Researcher: The target is the uncharacterized HIT-like protein bbp_327 from Buchnera aphidicola subsp. Baizongia pistaciae: MCQNIFQKIIKGIIPSKIIYQDKEITAFHDINPIAPIHILVVPNLLIKSLNEINENNKHILGNMLYISIKIAKKFKIDKNGYRLIINCNQHGRQEIQHLHLHLLGGKKLNKI

The starting antibody Fv, numbered sequentially along each chain, is: VH: QITLKESGPTLVKPTQTLTLTCTVSGFSLTGINVHWIRQPPGKALEWLGVIRPEGNTNYNAAFMSRLTITKDNSKNQVVLTMNNMDPVDTATYYCARNEPFENYFDYWGQGTLVTVSS VL: DIQMTQSPSSLSASVGDRVTITCKASQDIDNYVAWYQQKPGKAPKLLIYDANTRYTGVPDRFSGSGYGTDFTFTISSLQPEDIATYFCQQLIYRTPTFGQGTKLEIK

Predicted complex (target, then binder):
Amino acid sequence: MCQNIFQKIIKGIIPSKIIYQDKEITAFHDINPIAPIHILVVPNLLIKSLNEINENNKHILGNMLYISIKIAKKFKIDKNGYRLIINCNQHGRQEIQHLHLHLLGGKKLNKI
Amino acid sequence: QITLKESGPTLVKPTQTLTLTCTVSGFSLTGINVHWIRQPPGKALEWLGVIRPEGNTNYNAAFMSRLTITKDNSKNQVVLTMNNMDPVDTATYYCARNEPFENYFDYWGQGTLVTVSS
Amino acid sequence: DIQMTQSPSSLSASVGDRVTITCKASQDIDNYVAWYQQKPGKAPKLLIYDANTRYTGVPDRFSGSGYGTDFTFTISSLQPEDIATYFCQQLIYRTPTFGQGTKLEIK
Repeated sequence: MCQNIFQKIIKGIIPSKIIYQDKEITAFHDINPIAPIHILVVPNLLIKSLNEINENNKHILGNMLYISIKIAKKFKIDKNGYRLIINCNQHGRQEIQHLHLHLLGGKKLNKI
Repeated sequence: QITLKESGPTLVKPTQTLTLTCTVSGFSLTGINVHWIRQPPGKALEWLGVIRPEGNTNYNAAFMSRLTITKDNSKNQVVLTMNNMDPVDTATYYCARNEPFENYFDYWGQGTLVTVSS
Repeated sequence: DIQMTQSPSSLSASVGDRVTITCKASQDIDNYVAWYQQKPGKAPKLLIYDANTRYTGVPDRFSGSGYGTDFTFTISSLQPEDIATYFCQQLIYRTPTFGQGTKLEIK
């Protein structure tokens, strides 16, 4: 069975700096950060992209955002600010087909 | 007042199953991780495992074949079960509290010495 | 697993001395280190977390520093009640690991 890199991190097959993990969500440091704080927040269950969200699993988006808010407070980037990004498919430049949220902060980010 | 207290047998024979109970007070098991950690006499601490608010667990690979952690949120109890005890498992056993977003153990039980001998 | 190696393994110092203990992680753990005090027959007590943040109620003489793999714990002016074993800990990787401890004694 072919597992993506996020599935391997979630299962502990590949070592990673885990910030938070519960039954549904794992959050960990990006190995190639583009900001002083760059955390990935991912569902444990494989959901390939935002397009795979439906009535049965939409609660996961709320949990991903809520956990990101708590992580931002832990790293003390809540006052100065941070950015949450979810890329979807090729034009959104989603690199791994496993839904993930980027939490970026710790510096002034480029304009979108 | 946050407290944790380990209870259970202090003497176990080789091959027997150890069952220890951690009784907590001053916080809810529905919001806090509880870990089991042991310390053999004169040696470093060894992590055994964790049970999280939702009831999911992770175990130290060295022990996972014989280790089970369960809890009852309504009784404020976390239970460690360890099968096939051996004299090398003689240690003080602690339960410890960990906030889910933090990387430390802020409160520990007093520990209970478990001796494994004939 | 991440190995946490402490130095020295034991240390003798006088009241009022500055005491320094080091901890080296076998790989980069950012600032995710905690320091504990453990008196004989007692449970560990948290002193420092996130490398340099004192836990609530911990006296100012206790401090920590470091980032990456090399970490330092300092008692600025040793007091008689500070006799204990001190150890570092990481919990950023899946399996938490602990230093082997530094036994601190008064001369």

Modeller: All structures and binding effects here are computed, not measured.

Researcher: Is H:F101M with H:E102D and L:L91Y an improvement? In CDR-H3, H:F101 lies against target Y20, I67, K70 and I71, and H:E102 salt-bridges target K74. L:L91 has no steady contact.

Modeller: No, it is predicted to be a large step backward. The mutant cannot be placed reliably on the target, and no single replacement can be blamed.

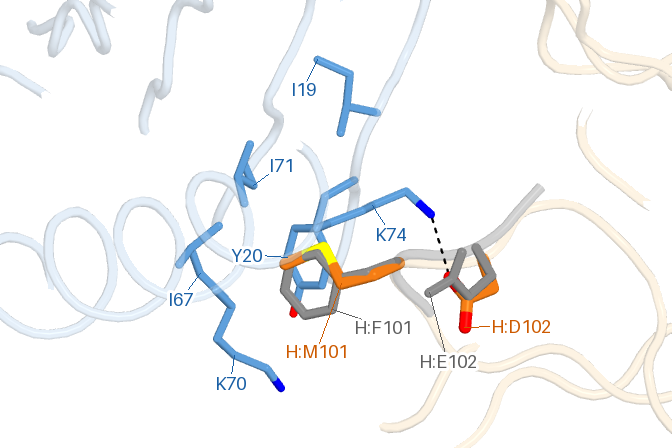
H:F101M and H:E102D near target Y20, I71 and K74, with old side chains gray, new ones orange and target residues blue. These views use one predicted model apiece and draw its polar contacts as dashes; only those that persist from model to model count as bonds in the text.

Researcher: Does H:P100Y with H:F101W and L:I92W bind less or more avidly? Both heavy-chain residues touch target Y20, while L:I92, in CDR-L3, meets target K17 and I18.

Modeller: Far less avidly, by prediction, with no dependable pose. Three bulkier side chains may overcrowd the interface.

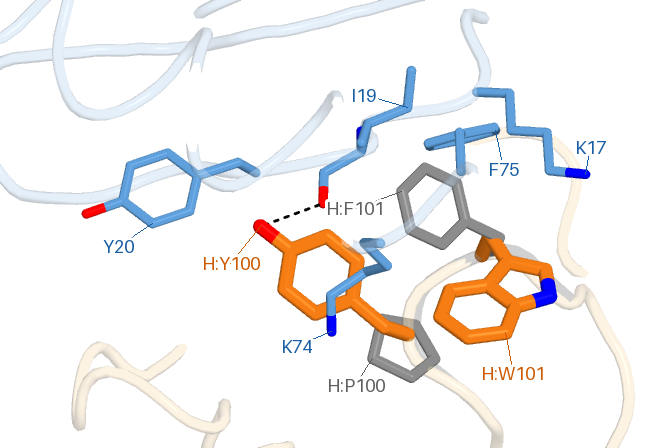
H:F101W and H:P100Y near target Y20 and K74, with the old binder laid onto the new pose.

Researcher: Do H:N56D, L:N52S and L:I92V together make it stick better? H:N56 touches target K23, L:N52 has no steady partner, and L:I92 touches target K17 and pairs backbones with I18.

Modeller: Yes, predicted binding improves slightly, making this the template. H:D56 and L:V92 keep those contacts, L:S52 makes none, and H:R52 engages target Q21 more fully. Aspartate may suit the positive K23, but its contribution isn't isolated.

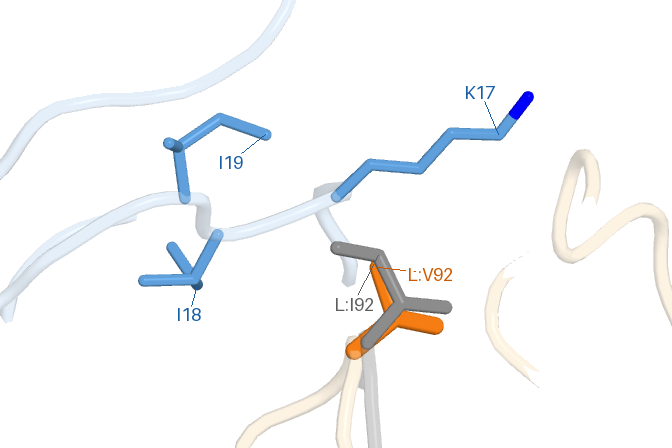
L:I92V beside target K17, I18 and I19.

Researcher: Is it a worse binder after H:R52T? That CDR-H2 arginine rests against target Q21 and hydrogen-bonds to it.

Modeller: Yes, far worse in the prediction, and its placement is uncertain. Threonine is probably too short to reach Q21.

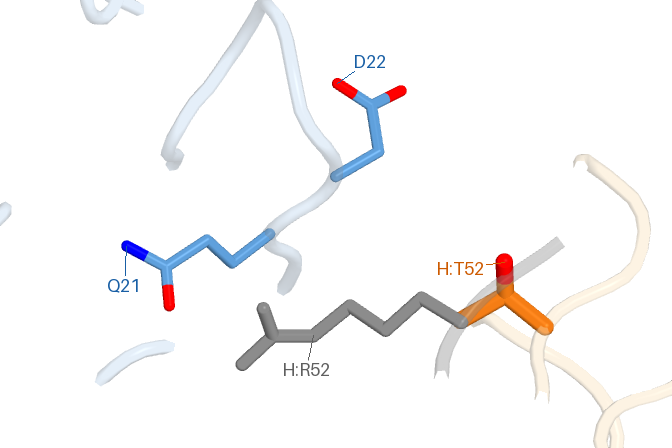
H:R52T beside target Q21 and D22.

Researcher: I'm considering ordering H:F101L, which replaces the ring lying against target Y20, I67, K70 and I71. Better or worse?

Modeller: Worse; predicted binding drops. Leucine keeps the backbone hydrogen bond to target K74 and picks up I19, but loses I67 and I71. It seems to fill this hydrophobic patch less completely.

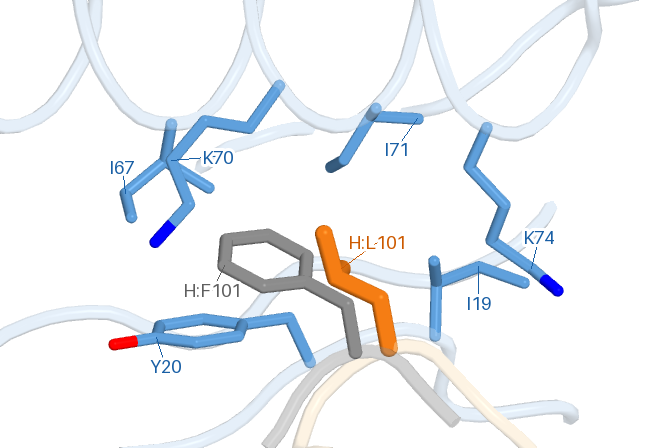
H:F101L among target Y20, I67, K70 and I71.

Researcher: L:D30, in CDR-L1, salt-bridges target K17. If L:D30L were the only difference from the template, would binding remain the same?

Modeller: No, it is expected to fall sharply, and no trustworthy pose emerges. The likely cost is putting a nonpolar side chain beside the lysine's charge.

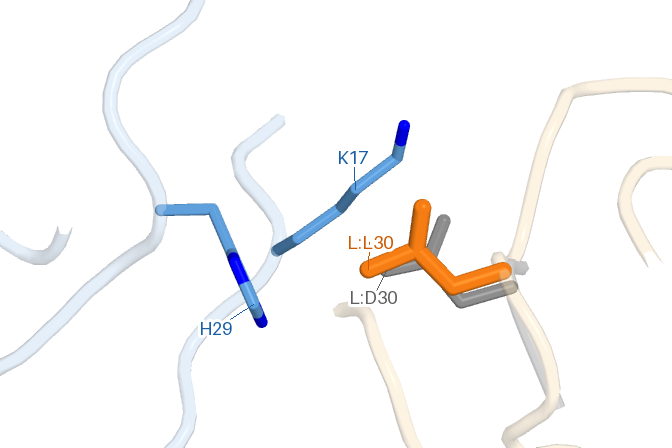
L:D30L beside target K17 and H29.

Researcher: Is H:R52Q with H:N103E and L:R94K an improvement? H:R52 bonds to target Q21, H:N103 grazes target I18 and K74, and L:R94 hydrogen-bonds to the target backbone at I10 and K11.

Modeller: No, it is a large predicted setback, with no reliable contacts to read. Losing H:R52 is a plausible cause, given H:R52T, though the other replacements may contribute.

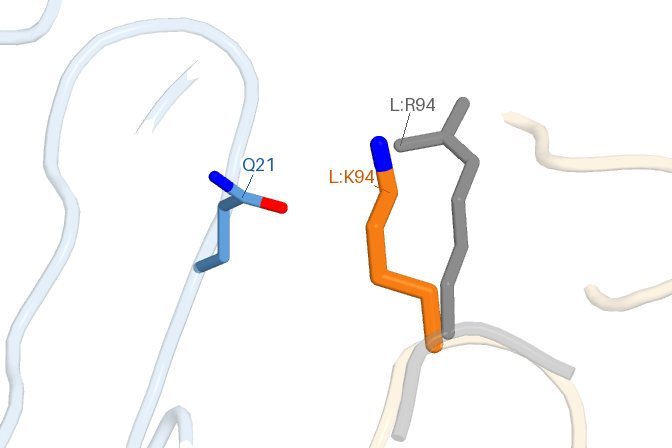
L:R94K, with target Q21 drawn and the old binder laid onto the new pose.

Researcher: H:P100 leans on target Y20. Does the H:P100I mutant bind less or more avidly?

Modeller: Much less avidly, as modelled, and without a convincing pose. Proline may help shape CDR-H3 in this template.

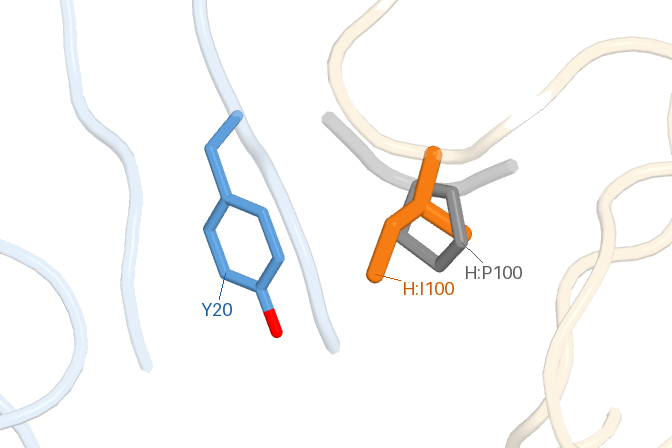
H:P100I beside target Y20.

Researcher: Does H:P100I combined with L:V33L and L:V92I stick better than the template? The proline touches target Y20, L:V33 has no steady contact, and L:V92 meets target K17 and I18.

Modeller: No, predicted binding stays roughly level, and the template stands. H:I100 only brushes target I19 and Y20, while L:I92 keeps valine's contacts. Proline is evidently dispensable in this combination, though the contacts don't explain why.

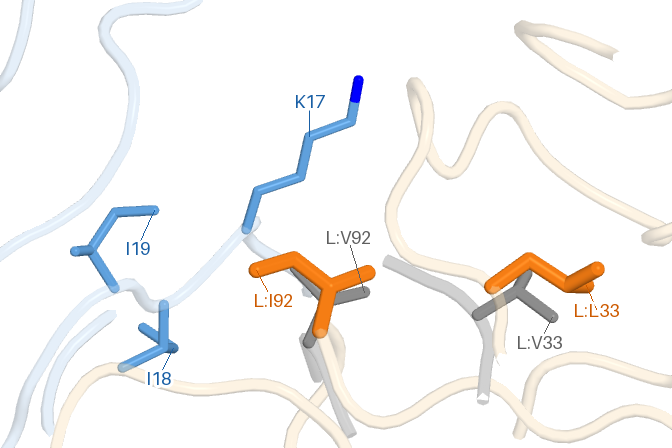
L:V92I and L:V33L, with target K17, I18 and I19.

Researcher: Is it a worse binder after L:R94S? The arginine bonds to the backbone of target I10 and K11 and lies against G12.

Modeller: No, it is predicted to bind about the same, and isn't kept. Serine loses those bonds and merely skims G12, suggesting they add little net stability.

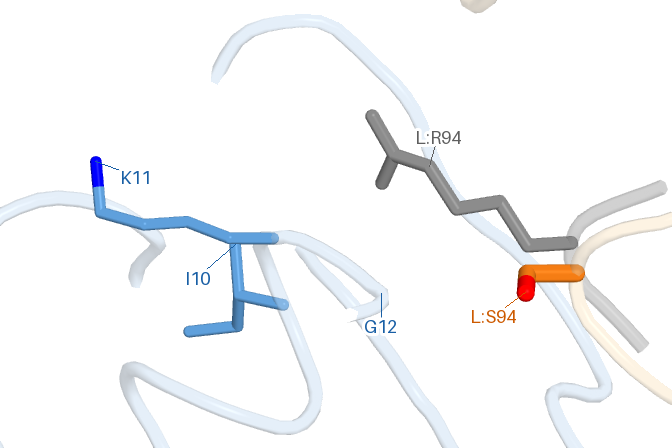
L:R94S beside target I10, K11 and G12.

Researcher: Would H:P53T bind better or worse? This CDR-H2 proline makes no lasting target contact.

Modeller: Better; computed binding improves, and this becomes the template. Threonine makes no steady contact either, but H:D56 now touches target D22. Removing proline may let the loop settle more favorably.

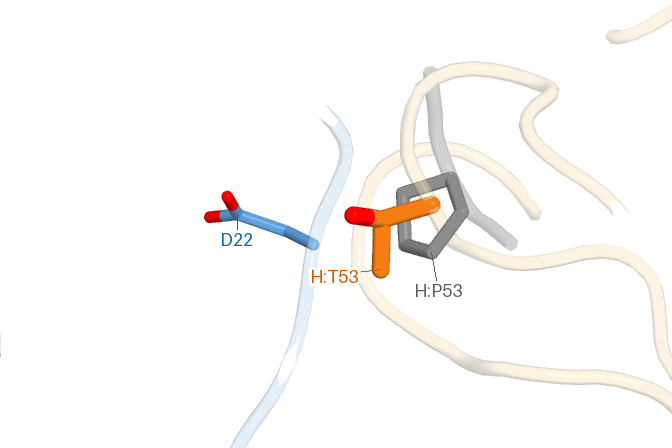
H:P53T, with target D22.

Researcher: L:D28 also salt-bridges target K17. With L:D28Q alone, would binding remain the same?

Modeller: Yes, approximately, in the prediction, so the template stays. Glutamine hydrogen-bonds to K17, which may compensate for the lost salt bridge.

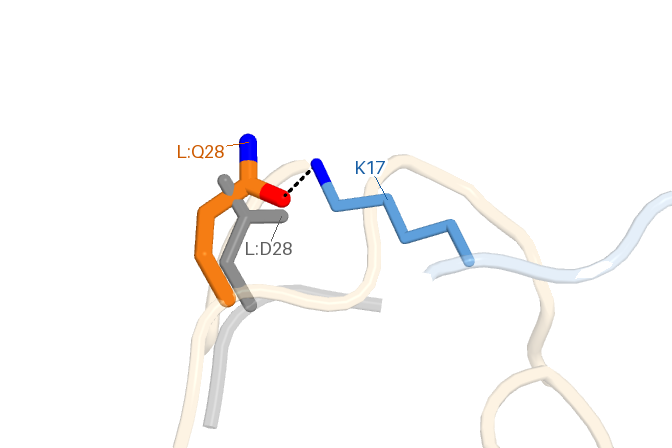
L:D28Q beside target K17.

Researcher: Is H:P100I with H:F101M and H:N103F an improvement? H:P100 touches target Y20, H:F101 covers the hydrophobic patch, and H:N103 grazes target I18.

Modeller: No, it is a predicted step backward. H:I100 still touches Y20 and H:F103 meets target I19, but H:M101 misses target I67 and H:R52 lets go of Q21. Either loss could matter.

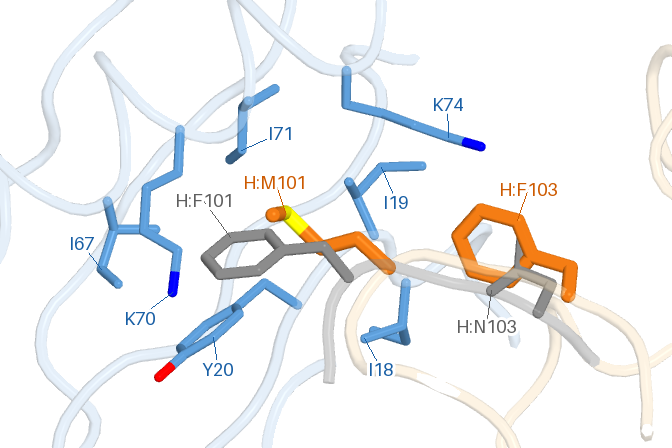
H:F101M and H:N103F near target I19, Y20, I67 and I71.

Researcher: Does L:D30N, which removes a charge paired with target K17, bind less or more avidly?

Modeller: About equally avidly, as computed, and it isn't carried forward. Asparagine still lies against K17 and hydrogen-bonds to it. Set beside L:D30L, this suggests polarity matters here more than charge.

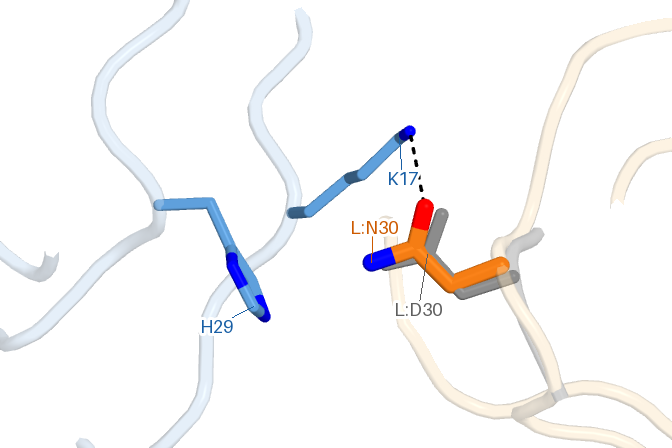
L:D30N beside target K17 and H29.

Researcher: Does L:L91Y alone make it stick better? That CDR-L3 leucine has no steady target contact.

Modeller: Yes, predicted binding improves, and the replacement is kept. Tyrosine makes no steady contact itself, but H:R52 and H:N103 gain hydrogen bonds to the target backbone at Q21 and I19, respectively. It may brace neighboring loops. The first mutant also carried it, so that loss probably reflects the accompanying replacements or the earlier template.

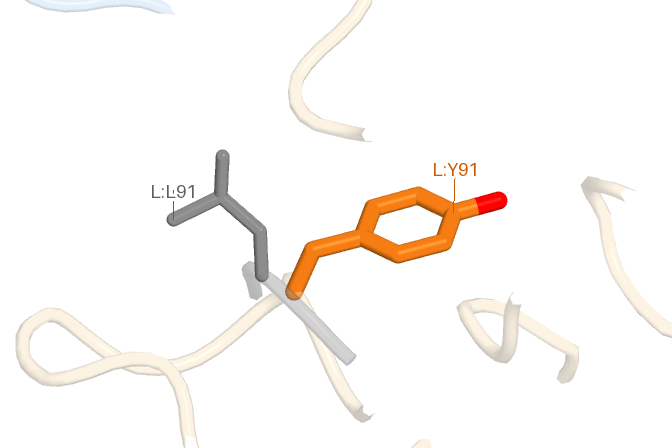
L:L91Y, with no target residue close enough to draw.

Researcher: Which design is best overall?

Modeller: The one carrying H:P53T, H:N56D, L:N52S, L:L91Y and L:I92V. It is predicted to bind far better than the start, with moderate confidence in its interface: VH: QITLKESGPTLVKPTQTLTLTCTVSGFSLTGINVHWIRQPPGKALEWLGVIRTEGDTNYNAAFMSRLTITKDNSKNQVVLTMNNMDPVDTATYYCARNEPFENYFDYWGQGTLVTVSS VL: DIQMTQSPSSLSASVGDRVTITCKASQDIDNYVAWYQQKPGKAPKLLIYDASTRYTGVPDRFSGSGYGTDFTFTISSLQPEDIATYFCQQYVYRTPTFGQGTKLEIK

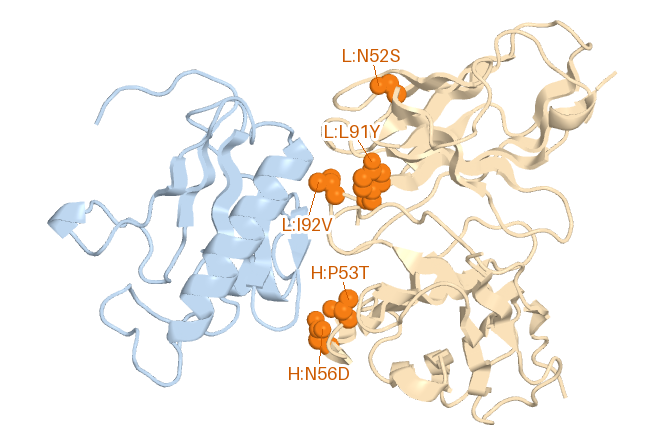
The final complex, with the target pale blue, the binder pale orange and side chains that differ from the start as orange spheres.

Researcher: What does this target want from a binder?

Modeller: The predictions favor phenylalanine at H:101 against target Y20, I67, K70 and I71, arginine at H:52 reaching Q21, and polar partners for K17 at L:28 and L:30, either of which can singly be neutral. H:E102 pairs with target K74, and L:Y32 and L:Y93 lie against target I19 and P15 to K17, though none is varied alone. L:92 keeps its backbone bond to target I18 as valine or isoleucine, and L:94 tolerates serine.

Behind the contacts, the predictions favor threonine at H:53 and tyrosine at L:91. They disfavor shortening H:R52, leucine at L:30 or H:101, and several bulky aromatics added at once. Replacing H:P100 is risky and depends on the surrounding sequence.